The starting design is a nanobody whose three binding loops, CDR1, CDR2 and CDR3, sit against a mostly helical face of muconolactone delta-isomerase.

Starting design: DVQLVESGGGLVQAGGSLGLSCAASGTIPSMYTMGWYRQAPGKQREMVATSTSGVIGSYADSAKGRFTISRDNAKNTVYLQMNSLKPEDTAVYYCDYFAMYPGGRVLDYWGQGTQVTVSS

Target: MKFLAVVSPRAGVGLAELAPLRRAEADYVWSHYVTGVVREFYHRTDKLGAVLILEIDDAQTGHRVLDGLPMLQAGLLTYELLSLAPFTLIADLFGDDAEAEA

Co-folded model of the target and the binder:
């Protein structure tokens, strides 16, 4: 299943507090990209934060993955974990009505 | 497979100290998280302290300033030093091992648990 993680600094936390953990954080994310658990990783451009796409079986596993992040272990970040499903409305483009119009 | 060996615990008076240890053996990836959760009678299991490879530990609010997690990566062993113990710390303490493996396989193993009892 796919999950969206939106990761944000806690109040009062900026780049100076995060900087000592940047390499450990990158090592963590990369190690789990290699295992296939983290599929995509992004920084936000609108504010300080990150977005991860996870491929895992359930939300409980997602919390375990995110809670292991070095910056989260240091108490510097918080996150929101959202479960995702395919955008099934696309199937409406290929139903019987679409075939009849072709 | 992964096997966990727990040690430590016991009975102590309030204000006292105890140490716990947990060693993981078997097929251990380079990146994993180990630590302790605890469960008091009638309560849900809660995180106490965890450590991911190469990182200083994470603590529950109730443990901050009193408990210290440390890790020996060469032995795949974590240690929990518990100081200034309170009767509220009385619980079964479970070692936890969490790791992700190639192919997206996730393992979350728990130890058998160690009783910690803090008398008033």
């Amino acid at each position: 299943m796919k999950f969206l993680a939106v990761v944000s600094p806690r109040a009062g936390v900026g780049l100076a507090e995060l900087a000592p953990l940047r390499r450990a954080e990158a090592d963590y994310v990369w190690s789990h990209y290699v295992t296939g658990v983290v599929r995509e990783f992004y920084h936000r451009t609108d504010k300080l934060g990150a977005v991860l796409i996870l491929e895992i079986d359930d939300a409980q596993t997602g919390h375990r993955v995110l809670d292991g992040l070095p910056m989260l272990q240091a108490g510097l970040l918080t996150y929101e974990l959202l479960s995702l499903a395919p955008f099934t409305l696309i199937a409406d483009l290929f139903g019987d009505d679409a075939e009849a119009e072709a | 497979d992964v096997q966990l060996v727990e040690s430590g615990g016991g009975l102590v008076q309030a204000g006292g100290s105890l140490g716990l240890s947990c060693a993981a053996s078997g097929t251990i990836p380079s990146m994993y998280t180990m630590g302790w959760y605890r469960q008091a009678p009638g309560k849900q299991r809660e995180m106490v302290a965890t450590s991911t490879s190469g990182v200083i530990g994470s603590y529950a609010d109730s443990a901050k300033g009193r408990f210290t997690i440390s890790r020996d990566n060469a032995k795949n062993t974590v240690y929990l030093q518990m100081n200034s113990l309170k009767p509220e710390d009385t619980a079964v303490y479970y070692c936890d091992y969490f790791a992700m493996y190639p192919g997206g396989r996730v393992l979350d193993y728990w130890g058998q648990g160690t009783q910690v009892t803090v008398s008033s």

Residues are numbered sequentially along each chain, not by an antibody scheme. In CDR1, M31 rests against target D27, Y28, S31 and H32. CDR2 gathers around target Q73, while CDR3 stretches from target H32 and T35 to T61, R64 and V65. All structures and outcomes here are computed predictions, and none has been measured in a laboratory.

Problem: How does the starting design respond to S58K+M100L, in CDR2 and CDR3?

Solution: The pair brings a predicted gain and becomes the working design. S58 touched only target Q73, whereas the longer lysine also reaches D67 and L72. L100 keeps target V37 but gives up methionine's contacts with H32, T35 and V65, and binder V55 leaves target P70. The lysine's reach may outweigh these losses, but neither mutation is tested alone.

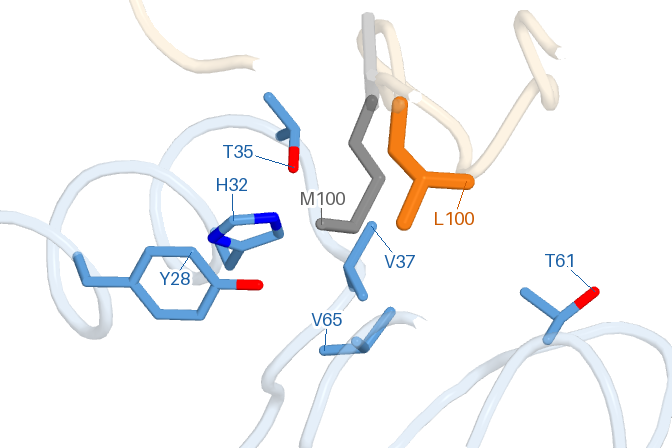
M100L near target H32, T35, V37 and V65, with the old side chain gray, the new one orange and target residues blue. Dashes in these pictures mark polar contacts in a single prediction; the text goes by what most predictions agree on, which may be fewer bonds.

Problem: What follows from F98Y+L100I, both in CDR3?

Solution: Predicted affinity is far lower. F98 lay against target R64 and V65, and L100 against target V37, but the mutant cannot be placed reliably. An added hydroxyl or a shifted branch may fit poorly, though there are no new contacts to show which.

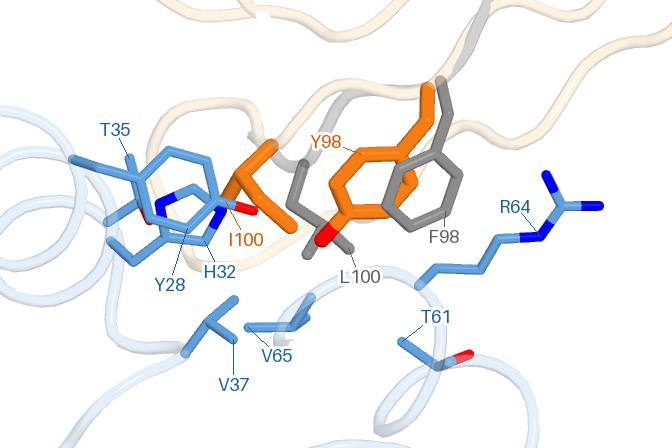
F98Y+L100I with target V37, T61, R64 and V65.

Problem: How does a small polar residue fare in L100S?

Solution: It gives a large predicted gain and joins the working design. Leucine touched only target V37, while serine fits against T35 and V37 and hydrogen-bonds to H32 and T35. Elsewhere, binder K58 forms a salt bridge with target D67, and binder F98 reaches target T61. The histidine and threonine on this target helix probably favor a compact hydrogen-bonding partner over a purely hydrophobic one.

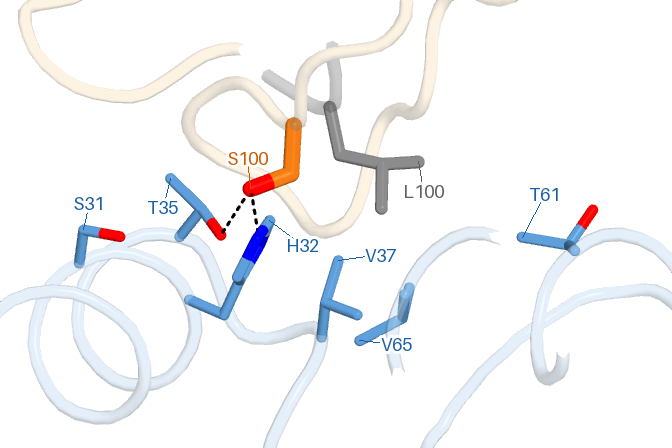
L100S beside target H32, T35 and V37.

Problem: What happens with two acidic residues in CDR3, S100D+Y101E?

Solution: This design scores below the working design. Aspartate retains serine's hydrogen bond to target T35 but not the one to H32, and binder residue 101 only grazes T35 before and after. Binder Y37 gains a hydrogen bond to target R64, while K58 loses its salt bridge. The missing bonds or the cost of burying a charge could be responsible.

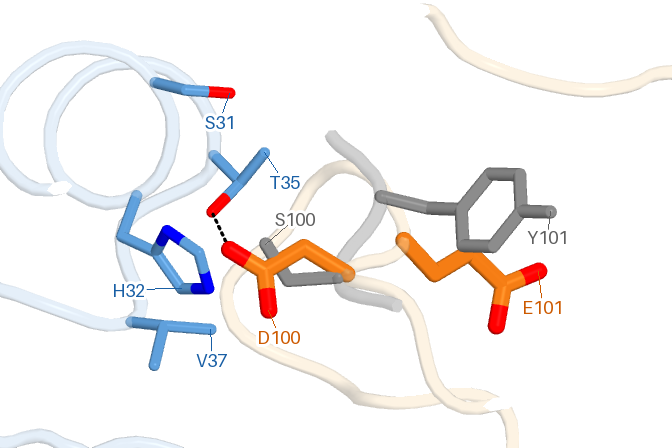
S100D+Y101E with target S31, H32, T35 and V37.

Problem: Where does K58E+F98L rank?

Solution: It is expected to be a much weaker binder, and no dependable pose emerges. Glutamate puts a negative charge where lysine paired with target D67, and leucine removes the ring that covered target T61, R64 and V65. Charge repulsion and lost packing are both plausible causes.

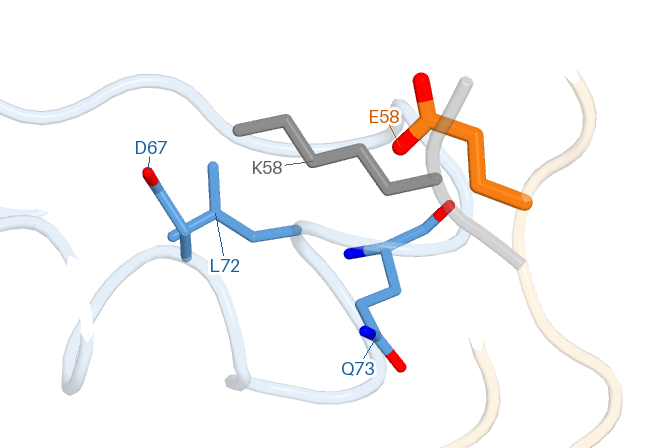
K58E near target D67, L72 and Q73.

Problem: What does T52L do in CDR2?

Solution: It causes a large predicted loss. Threonine leaned on target Y28 and hydrogen-bonded to Q73 and the backbone of G68. Leucine touches target Y28 and P70 but makes none of those bonds. Binder I56 also leaves target Q73 and A74, and the K58 salt bridge breaks, suggesting that threonine anchors the whole loop.

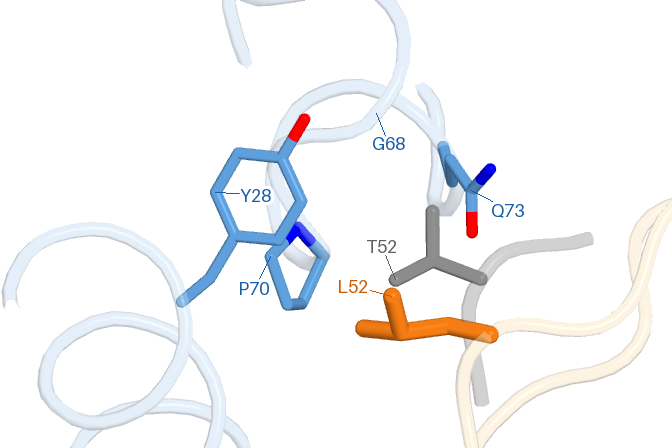
T52L among target Y28, G68, P70 and Q73.

Problem: How does I56P+Y101G, spanning CDR2 and CDR3, compare?

Solution: It scores far below the working design. I56 spread across target L21, Q73 and A74, of which proline keeps only A74. Binder residue 101 still just brushes target T35, but nearby G103 loses its backbone hydrogen bond to that threonine. Reduced packing may contribute, as may the backbone effects of rigid proline and flexible glycine.

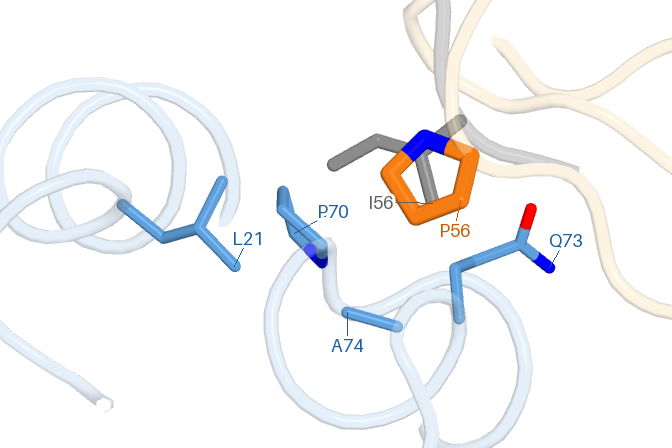
I56P with target L21, P70, Q73 and A74.

Problem: What is the effect of T52Y+Y101G?

Solution: The pair is computed to be highly unfavorable. Its placement on the target is too uncertain to read contacts from. A bulky ring may disrupt threonine's bonds to target G68 and Q73, although the glycine could share the blame.

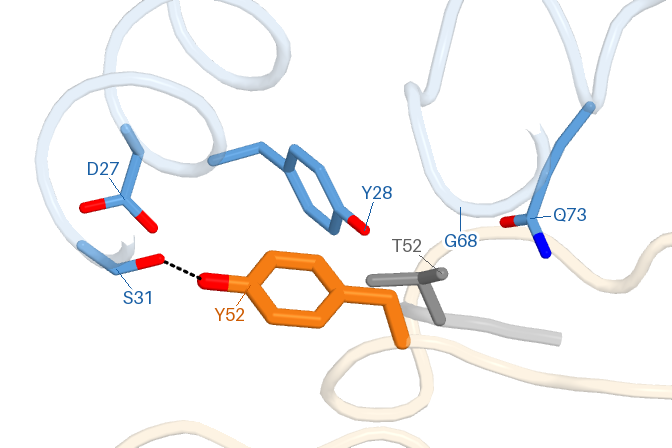
T52Y near target Y28, S31, G68 and Q73.

Problem: And if the combination is T52Y+G104N?

Solution: Predicted affinity is again much lower. Y52 touches target Y28 and hydrogen-bonds to S31, abandoning G68 and Q73, while binder M31 loses target D27 and Y28. In CDR3, N104 keeps glycine's backbone bond to target T35, adds contact with G36 and V37, and bonds to the backbone of E55. These additions apparently cannot offset the disruption around binder position 52, though asparagine's own effect is unknown.

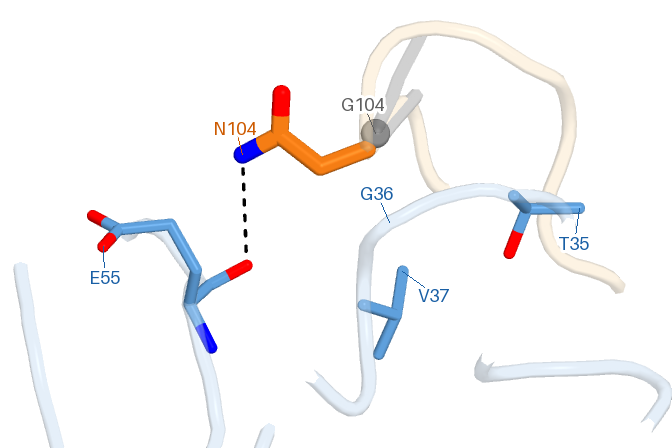
G104N beside target T35, G36, V37 and E55.

Problem: How does T52F behave on its own?

Solution: The result is a predicted loss. Phenylalanine lies against target D27 and Y28 without threonine's hydrogen bonds, and binder I56 slips off target Q73 and A74, although CDR3 gains some packing. Every larger residue tried at position 52 appears in a lower-scoring design, which points to a preference for threonine's small size and hydroxyl.

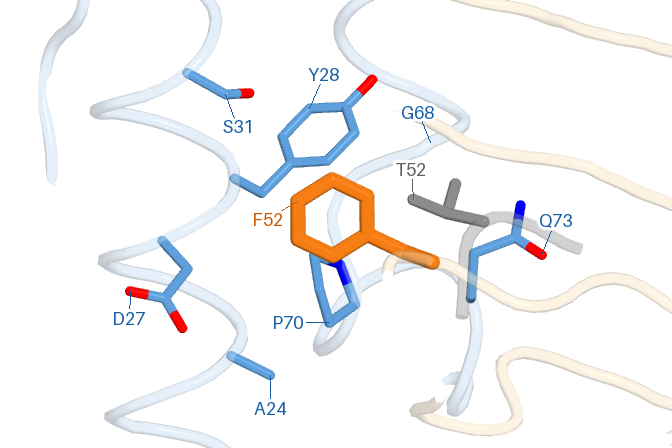
T52F with target D27, Y28, G68 and Q73.

Problem: What comes of K58P in CDR2?

Solution: This design is expected to be a weaker binder. Proline stays against target Q73 but cannot reproduce lysine's salt bridge with D67. Binder T52 and V55 gain packing, while I56 loses target L21, Q73 and A74. Both the missing long, charged side chain and the altered fit of the loop may matter.

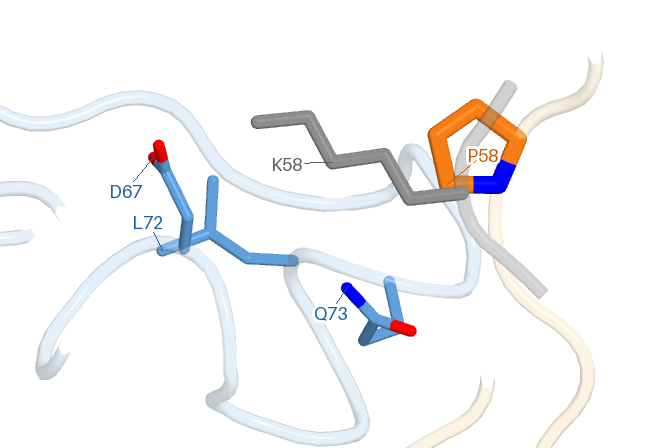
K58P beside target D67, L72 and Q73.

Problem: How does T50I+Y101V, in CDR2 and CDR3, fare?

Solution: Predicted affinity is higher, and both mutations enter the working design. Binder position 50 trades a hydrogen bond to target Q73 for packing against D67, while V101, like the tyrosine, hardly meets target T35. Binder I56 adds target P70, and binder K58 now packs against D67. Binder Y37, in the framework, bonds to target R64 and binder F98 leaves target T61, but both shifts also occur in lower-scoring designs. A snugger CDR2 is a plausible explanation, though the two mutations' effects cannot be separated.

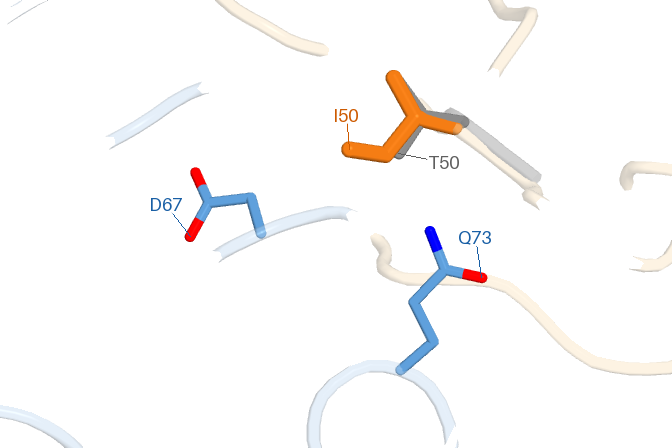
T50I with target D67 and Q73.

Problem: What does adding a side chain through G57T do to CDR2?

Solution: It produces a large predicted loss. Both residues only skim target Q73, so direct contact does not explain it. However, binder I50 and K58 lose their packing against target D67, and binder Y37 its bond to target R64. Glycine may permit a backbone shape that branched threonine resists.

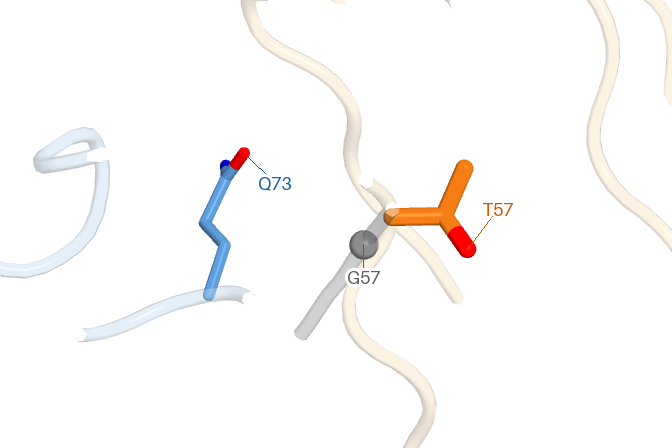
G57T near target Q73.

Problem: Where does I50P+D96Q, in CDR2 and CDR3, land?

Solution: It scores far below the working design. P50 touches target Q73 instead of D67, and neutral Q96 scarcely reaches target R64, with which aspartate formed a salt bridge. Some new packing appears elsewhere, but binder I56 loses target L21, P70 and Q73. The broken charge pair and a distorted CDR2 could each contribute.

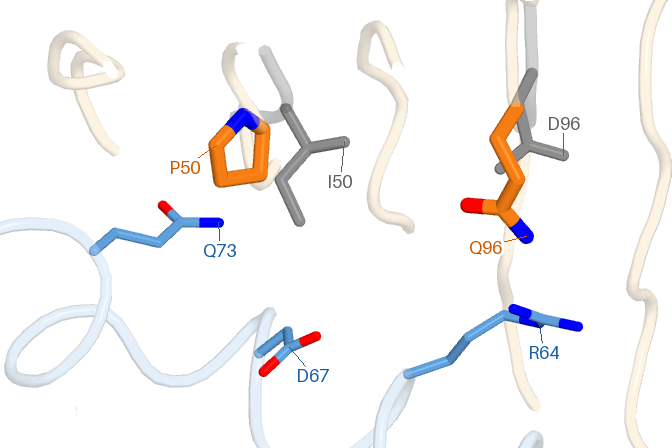
I50P+D96Q with target R64, D67 and Q73.

Problem: What happens with I56L+K58A, both in CDR2?

Solution: The pair is computed to be unfavorable. Of isoleucine's target partners L21, P70, Q73 and A74, leucine retains only A74. Alanine keeps target Q73 but falls short of D67 and L72. Side-chain shape and length both seem to matter for covering this helical surface, though neither is isolated here.

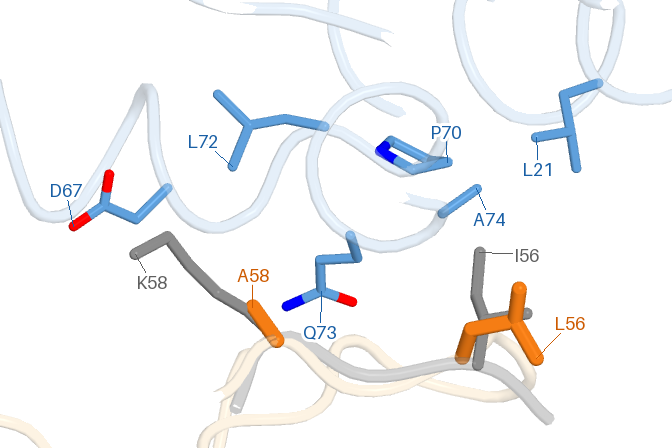
I56L+K58A among target L21, D67, P70, L72, Q73 and A74.

Problem: How does CDR3 take S100Q+D108W?

Solution: Predicted affinity falls sharply, and no trustworthy bound arrangement is found. S100 hydrogen-bonded to target H32 and T35, and D108 formed a salt bridge with target R64. Glutamine may be too long for the first site, and tryptophan offers bulk but no charge at the second.

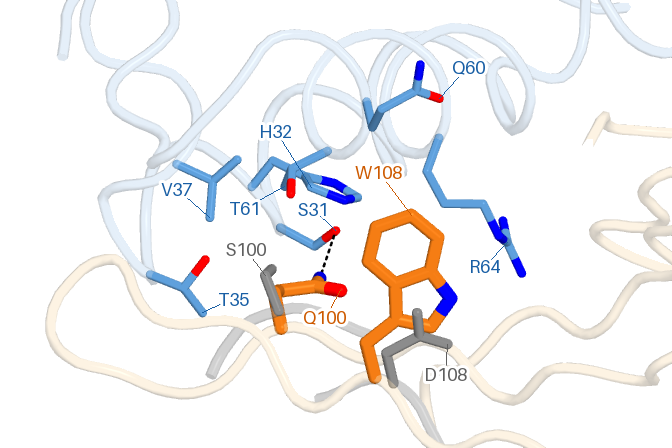
S100Q+D108W with target H32, T35, V37 and R64.

Problem: What is the effect of V106A in CDR3?

Solution: It brings a predicted loss. Valine rested against target T61, which the shorter alanine hardly reaches, so this small packing contact probably helps hold the loop in place.

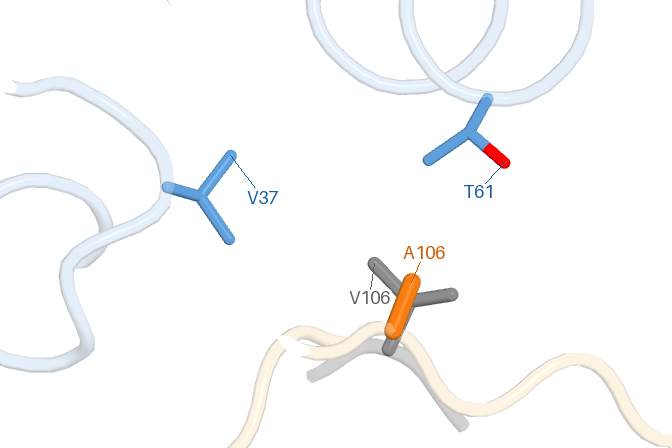
V106A near target V37 and T61.

The best design overall carries T50I+S58K+M100S+Y101V. Its interface is confidently modelled, and its predicted affinity is far higher than that of the starting design.

Final design: DVQLVESGGGLVQAGGSLGLSCAASGTIPSMYTMGWYRQAPGKQREMVAISTSGVIGKYADSAKGRFTISRDNAKNTVYLQMNSLKPEDTAVYYCDYFASVPGGRVLDYWGQGTQVTVSS

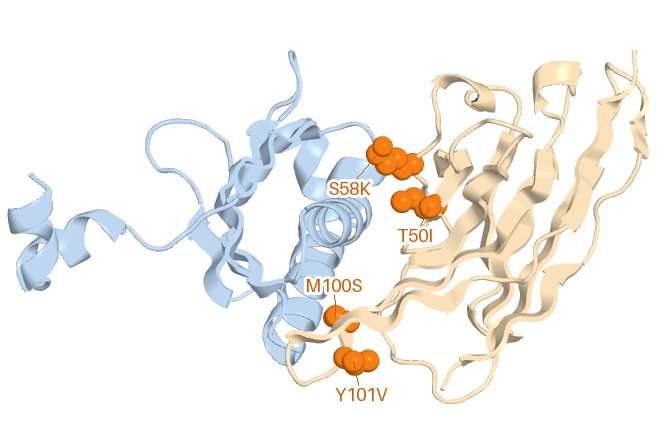
The whole final complex, with the target pale blue, the binder pale orange and side chains that differ from the start as orange spheres.

Against this target, the predictions favor small hydroxyl-bearing residues at two binder positions: threonine at 52, bonding to target G68 and Q73, and serine at 100, bonding to target H32 and T35. Single mutations support both choices, along with glycine at 57, a long, positive lysine at 58 beside target D67, and valine at 106 against target T61.

Paired mutations give less direct support for isoleucines at binder positions 50 and 56, phenylalanine at 98 over target R64 and V65, and aspartates at 96 and 108 to pair with R64. Binder M31, Y37 and the backbones of G103 and G104 complete the modelled interface, while position 101 makes little direct contact. The predictions argue against larger side chains at 52, prolines at 50, 56 or 58, and combinations that reverse the charge facing target D67 or remove an acid from beside target R64.